# Side-chain changes at the interface between a nanobody and a Sel1 repeat protein

The starting design is a nanobody (VHH) modelled against a Sel1 repeat protein from Eubacterium cellulosolvens. All structures and binding effects described here are computed, and none has been measured.

Target sequence: MQARLNFFDQLKSQGVKVEVPKSEKFDLIDKAARGDVEAAFLLAEGYAKGTRDCEKSPEKARKWAGYAAKRGNEDAQRLLLSLGKGKSHRGR

Starting design: QVQLVETGGGLVQPGGSLRLSCTASGFDFDLYFLTWYRQAPGKQRELVAVISSEGEILNYTDSVRGRFTISRDNTKNMVYLQMNSLKPEDTAVYYCNVQFSDSWGQGTQVTVSS

This is the structural model for those sequences.
Amino acid sequence: MQARLNFFDQLKSQGVKVEVPKSEKFDLIDKAARGDVEAAFLLAEGYAKGTRDCEKSPEKARKWAGYAAKRGNEDAQRLLLSLGKGKSHRGR
Amino acid sequence: QVQLVETGGGLVQPGGSLRLSCTASGFDFDLYFLTWYRQAPGKQRELVAVISSEGEILNYTDSVRGRFTISRDNTKNMVYLQMNSLKPEDTAVYYCNVQFSDSWGQGTQVTVSS
């Protein structure tokens, strides 16, 4: 597989029919996997709230927010703080 | 660094079953889509199945639909391929992968022969 991070185009080039309806979640995951930091934040928000076709999952929200925060996204930094577990302030 | 280790291949007669396993490390496993691919001798690697980060099966290639089942266990960082009703044309080296990776494991050989 030679296409860097171009996952869905690669599937289509192999004749694969994608039977799952188009989904904002899946589109954002592909963009984030290709390095789109804003997409990673939007995923984090989606998992936090159960929106954008995401199931509500604080754990996945923290992982994607952490990904985006480490790459400078300030909204993700704020979201990460709001998602904190009881230990979110340990290293203040 | 992504690491992918495929196991469970072997020699089986037509109509038989095998269960492939893949252990993955070097990334946050539960965030991404996972795939199985296969490569027969002299052929290009082809997609077999895709599973979403939530465990939703997104597709199977037509030649395996109804016979193969992809699944994942996010607590063990494992992806599986249950292969039933195996046919000689399923003979290939099977690879798992994650949607963003250009790196491949060694694969696991499946040989379906009478």

Numbering runs sequentially along each chain and follows no antibody scheme. In CDR1, the binder's F33 sits among target F7, F8, F26 and I29, while its D30, L31 and Y32 lie along target K63, W64 and A33. CDR2 adds salt bridges to target K25 and K60 and a hydrogen bond to the backbone of target K17. CDR3 rests against target F7 and A33.

Each variant alters the binder and is compared with the parent, the best design up to that point.

## 1. F33→Y/S53→P

This pair is predicted to be tolerated, with no clear gain, and the parent is kept. Y33 still lies against target F8, F26 and I29 but leaves F7. In CDR2, P53 settles onto target I29, which serine only grazed, while binder S52 loses target F26. The gains and losses may simply cancel.

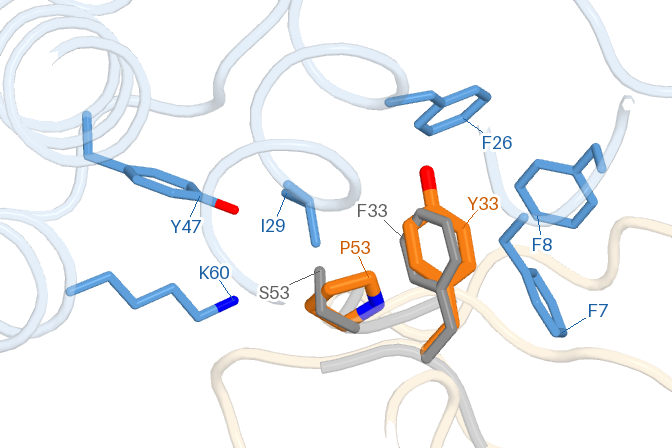
F33→Y/S53→P near target F7, F8, F26 and I29, with old side chains in gray, new ones in orange and target residues in blue. Here and below, any dashes link polar atoms that lie close in one sampled model; the text counts only contacts that most of the models share.

## 2. L31→Y/F33→E

The modelled interface deteriorates, and the variant cannot be placed reliably. In the parent, L31 touches target K63 and W64, and F33 occupies the hydrophobic cluster around target F7. A carboxylate is probably a poor substitute there, although the tyrosine may also contribute.

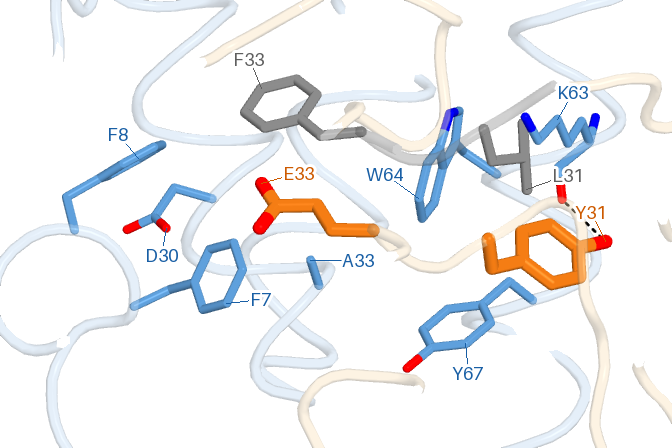
L31→Y/F33→E near target F7, F8, K63 and W64.

## 3. Y32→P/V50→G

These changes are expected to reduce affinity. They remove the ring that meets target A33 and W64 and the CDR2 side chain that meets target F7. No dependable pose emerges, so lost packing and an altered backbone are only plausible explanations.

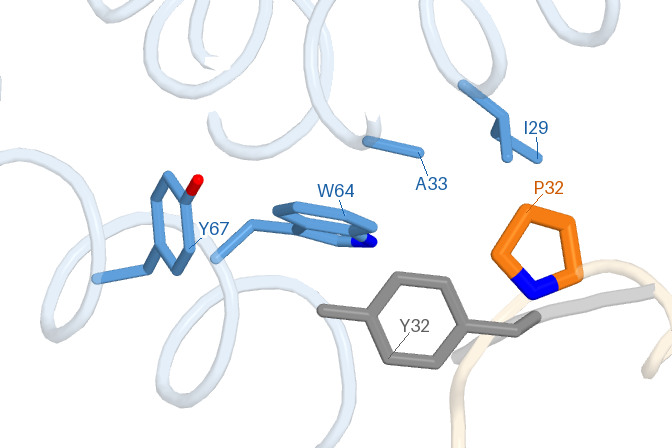
Y32→P near target A33 and W64, with the variant superimposed on the parent's pose.

## 4. Y32→D/S53→E

The combination is predicted to be damaging and leaves the binding geometry uncertain. One acid replaces the ring against target A33 and W64, and the other replaces a small residue close to target I29. Both charges might be hard to bury on this largely nonpolar surface.

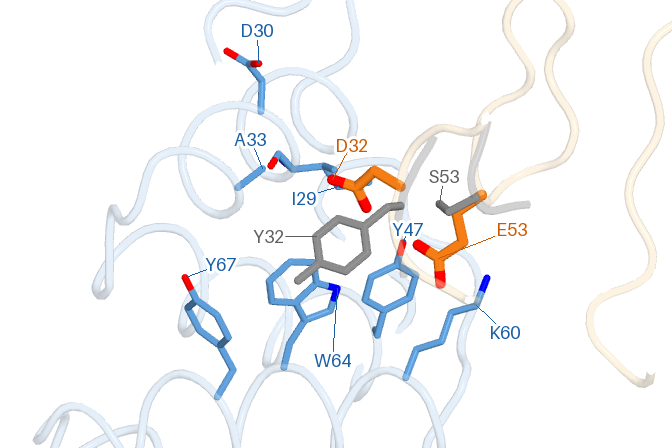
Y32→D/S53→E near target I29, A33 and W64, overlaid on the parent's pose.

## 5. F33→W/N59→H

Predicted affinity falls, and the model finds no convincing placement. Tryptophan asks for more room among target F7, F8, F26 and I29, while histidine replaces the CDR2 amide that bonds to the backbone of target K17. This variant alone cannot separate the two effects.

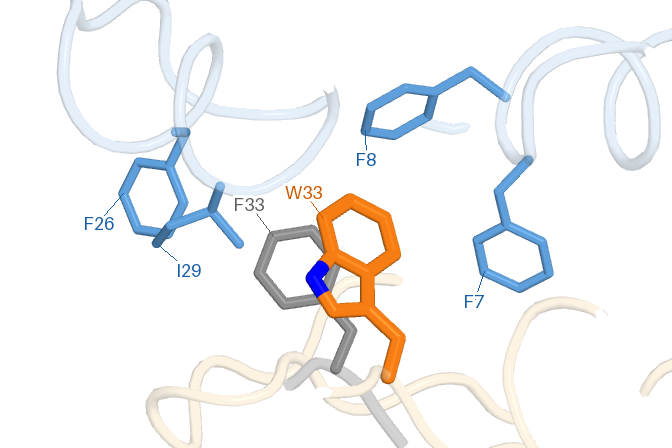
F33→W near target F7, F8, F26 and I29.

## 6. F33→W/T35→V

The modelled interface is about as good as before, and the parent stays. W33 keeps target F7, F8 and F26 and exchanges I29 for V20. V35 touches target F7 as threonine did, but binder S52 and L58 come away from target F26. Tryptophan can therefore fit, which casts suspicion on H59 in variant 5, unless V35 is what accommodates the larger ring.

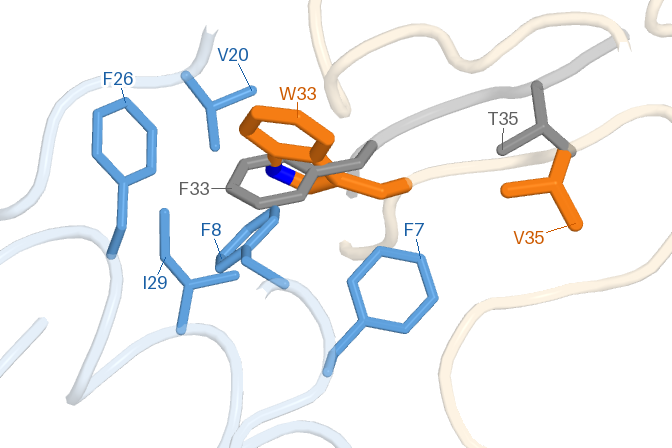
F33→W/T35→V near target F7, F8, V20 and F26.

## 7. F33→L/Q99→Y

This variant is expected to reduce affinity sharply, and its pose is unresolved. Leucine may fill the target's aromatic cluster less completely than phenylalanine. In CDR3, tyrosine may be too bulky for the place Q99 occupies against target F7 and A33.

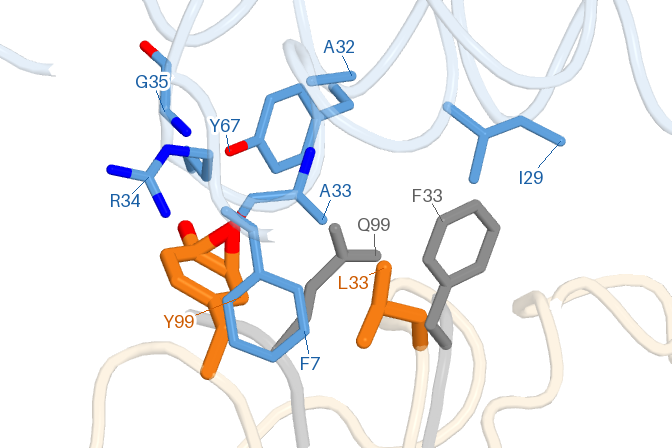
F33→L/Q99→Y near target F7, I29 and A33.

## 8. D30→E/Y32→S

Again the modelled interface deteriorates, with no trustworthy pose. Glutamate lengthens the acid that pairs with target K63 and lies near the like-charged target E59. Serine gives up the ring against target A33 and W64, arguably the more drastic change.

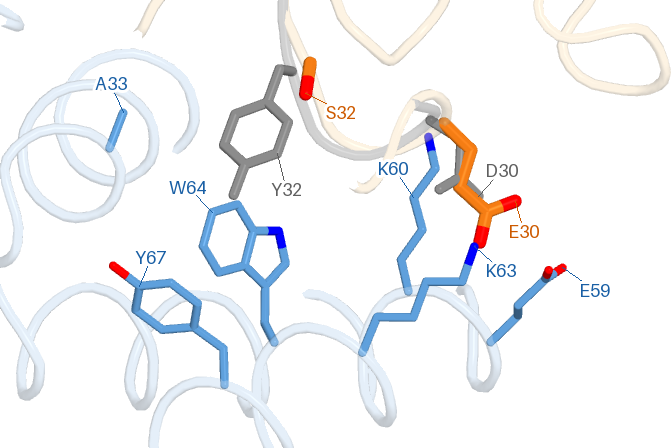
D30→E/Y32→S near target A33, E59, K63 and W64, shown in the parent's pose.

## 9. L31→G/Y32→D

The two changes are predicted to be damaging, so the starting design remains the parent. Together they strip CDR1 of hydrophobic side chains that cover target K63, W64 and A33. That loss could explain why the variant has no well-defined placement.

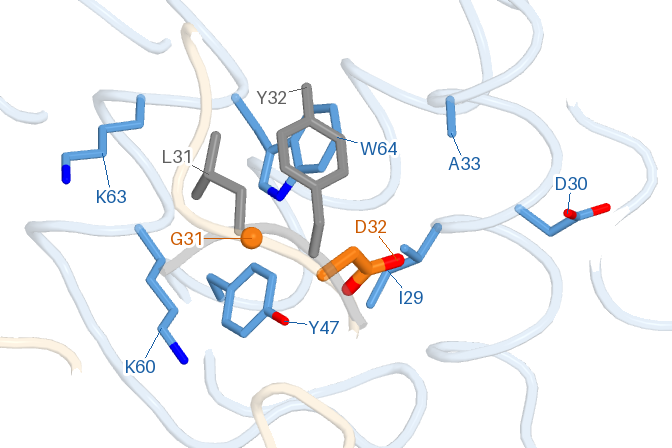
L31→G/Y32→D near target A33, K63 and W64, superimposed on the parent's pose.

## 10. L31→F/V50→I

The modelled interface improves, and both changes pass into a new parent. F31 retains target K63 and W64 and also reaches Y67, while I50 keeps the contact with target F7. Larger hydrophobic side chains seem to suit these aromatic surfaces, though neither change is tested alone.

The pose also shifts. Binder D30 trades its salt bridge with target K63 for a backbone hydrogen bond and moves away from target E59. Binder E54 now pairs with target K63 and hydrogen-bonds to target W64.

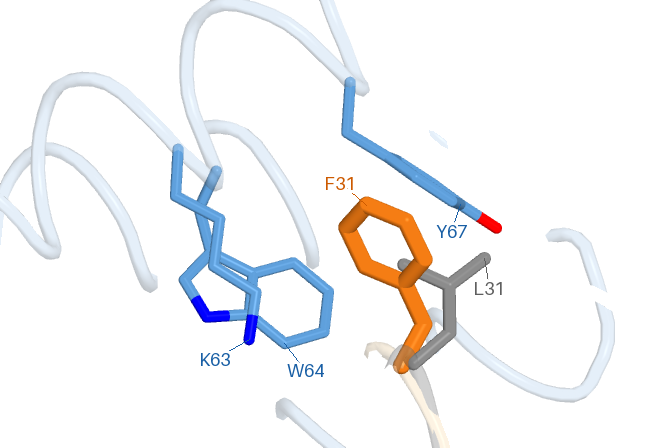
L31→F near target K63, W64 and Y67, with the earlier binder superimposed on the variant's pose.

## 11. S53→P/I57→V

This pair is expected to enhance affinity greatly and is carried forward. Where serine only brushed the target, the proline ring presses against target I29 and W64, and it may also stiffen CDR2. Binder F33 gains target D30, and binder L58 gains target V20.

Position 57 has no lasting contact before or after, so proline is the likelier cause. It brought no net gain in variant 1, however, and its value may depend on the shifted pose or on the accompanying changes.

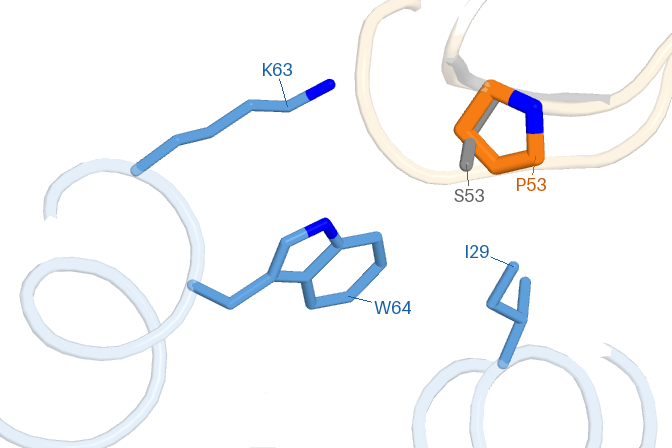
S53→P near target I29, K63 and W64.

## 12. Y32→K/F33→Y

The variant is predicted to be damaging and is set aside. K32 replaces packing against target A33 with a hydrogen bond to its backbone. Y33 gains target A33 but loses target F26 and D30. Binder L58 also leaves target V20, and binder Q99 loses a hydrogen bond to target D30. New contacts from binder P53 to target K63 and from binder F100 to target Q10 apparently do not compensate.

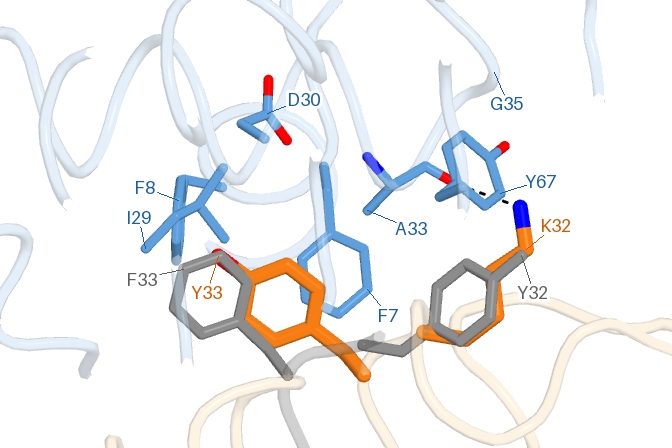
Y32→K/F33→Y near target F7, F8, I29, D30 and A33.

## 13. F33→Y/F100→L

The modelled interface deteriorates markedly. Yet Y33 keeps all the target partners of phenylalanine, and L100 in CDR3 reaches target F7, whereas F100 has no stable contact in this parent. The contacts do not explain the result, although burying the tyrosine hydroxyl could carry a cost.

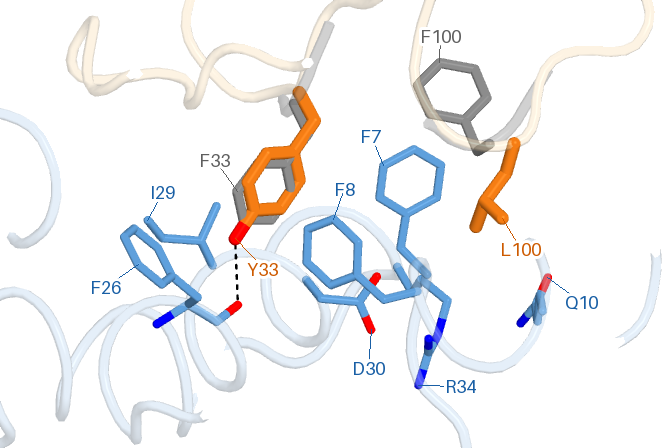
F33→Y/F100→L near target F7, F8, F26 and I29.

## 14. F33→Y/S52→D

A large loss of affinity is expected, and the parent is unchanged. Y33 holds target F7 and F8 and gains A33, but loses F26, I29 and D30. D52 skims target I29, where serine skimmed F26, bringing a charge to the hydrophobic patch. Binder P53 gains a backbone hydrogen bond to target K63, but binder E56 loses its salt bridge to target K25 and binder L58 leaves target V20. Either change could be displacing CDR2.

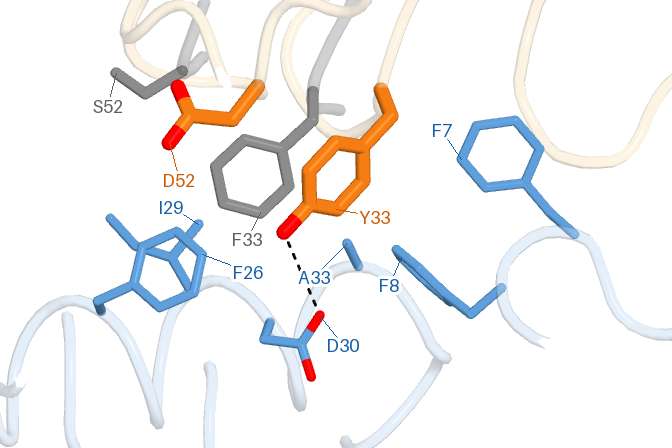
F33→Y/S52→D near target F7, F8, F26 and I29.

## 15. N59→Q/D102→L

These changes are predicted to be advantageous, and both are retained. In the parent, N59 lies against target V18 and E19 and bonds to the E19 backbone. The longer glutamine keeps these contacts and also bonds to the backbone of target K17, which plausibly secures this loop.

In the binder's framework, R65 gains a salt bridge to target E19, although D62 approaches the same acid. L102 in CDR3 only grazes target M1, Q2 and Q10, but a contribution from removing the charge cannot be excluded.

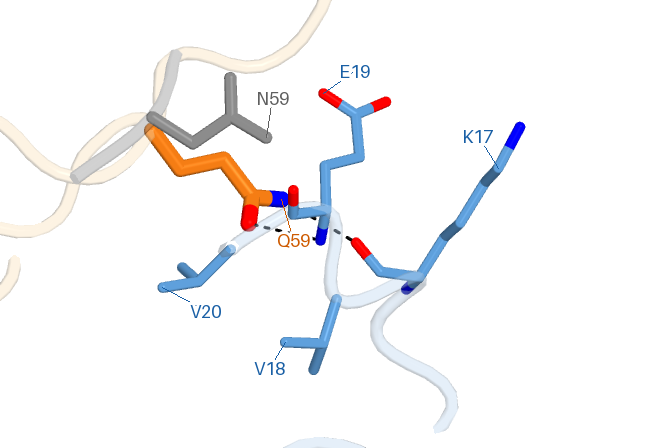
N59→Q near target K17, V18, E19 and V20.

## 16. Y32→A/Q99→G

This variant is predicted to be severely damaging and is not kept. A32 no longer holds target A33, while G99 loses the hydrogen bond to target D30 and most of the contact with target F7. The binder shifts, bringing its F33 onto target A33 and its E54 to target I29 and K60. Meanwhile, binder L58 loses target V20, and binder Q59 loses its bond to the target E19 backbone. The two removed side chains probably help hold the binder's orientation.

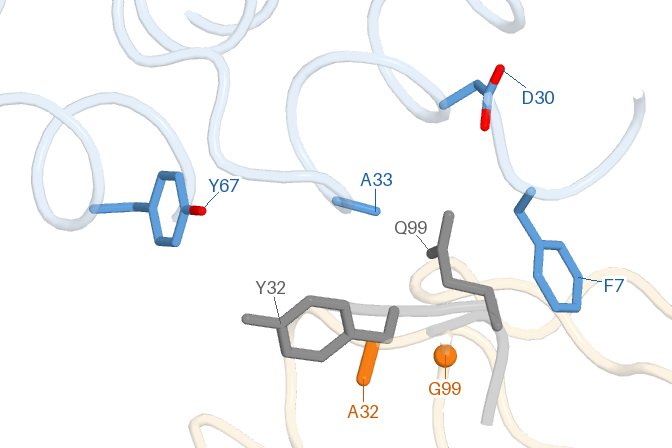
Y32→A/Q99→G near target F7, D30 and A33.

## What the predictions favor

The best design is variant 15, which carries L31→F/V50→I/S53→P/I57→V/N59→Q/D102→L. Its modelled interface is confidently placed and much improved over the start.

Final design: QVQLVETGGGLVQPGGSLRLSCTASGFDFDFYFLTWYRQAPGKQRELVAIISPEGEVLQYTDSVRGRFTISRDNTKNMVYLQMNSLKPEDTAVYYCNVQFSLSWGQGTQVTVSS

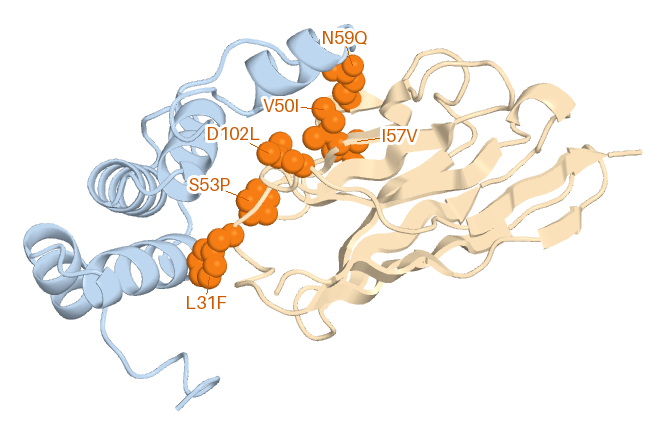
The whole final complex, with the target in pale blue, the binder in pale orange and side chains that differ from the start as orange spheres.

The predictions favor hydrophobic coverage of two helical patches. Around target F7, F8, F26 and I29, the binder uses phenylalanine at 33, supported by I50 and L58. Around target W64 and Y67, it uses an aromatic ring at 31, with a compact proline at 53 touching both I29 and W64.

Polar side chains complete the rim. Binder Q59 bonds to the backbone of the target's K17–E19 loop, and binder Q99 to target D30. Binder E54, E56 and R65 pair with target K63, K25 and E19, respectively.

Because changes come in pairs, the cautions are inferences. Every variant that replaces binder Y32 or Q99 fares worse in the models, as does every variant with an acid at 33, 52 or 53. At position 33, variants with tyrosine or tryptophan at best match their parent, and the leucine variant falls far short. The predictions thus favor keeping F33, Y32 and Q99, and keeping new charges away from the hydrophobic centre.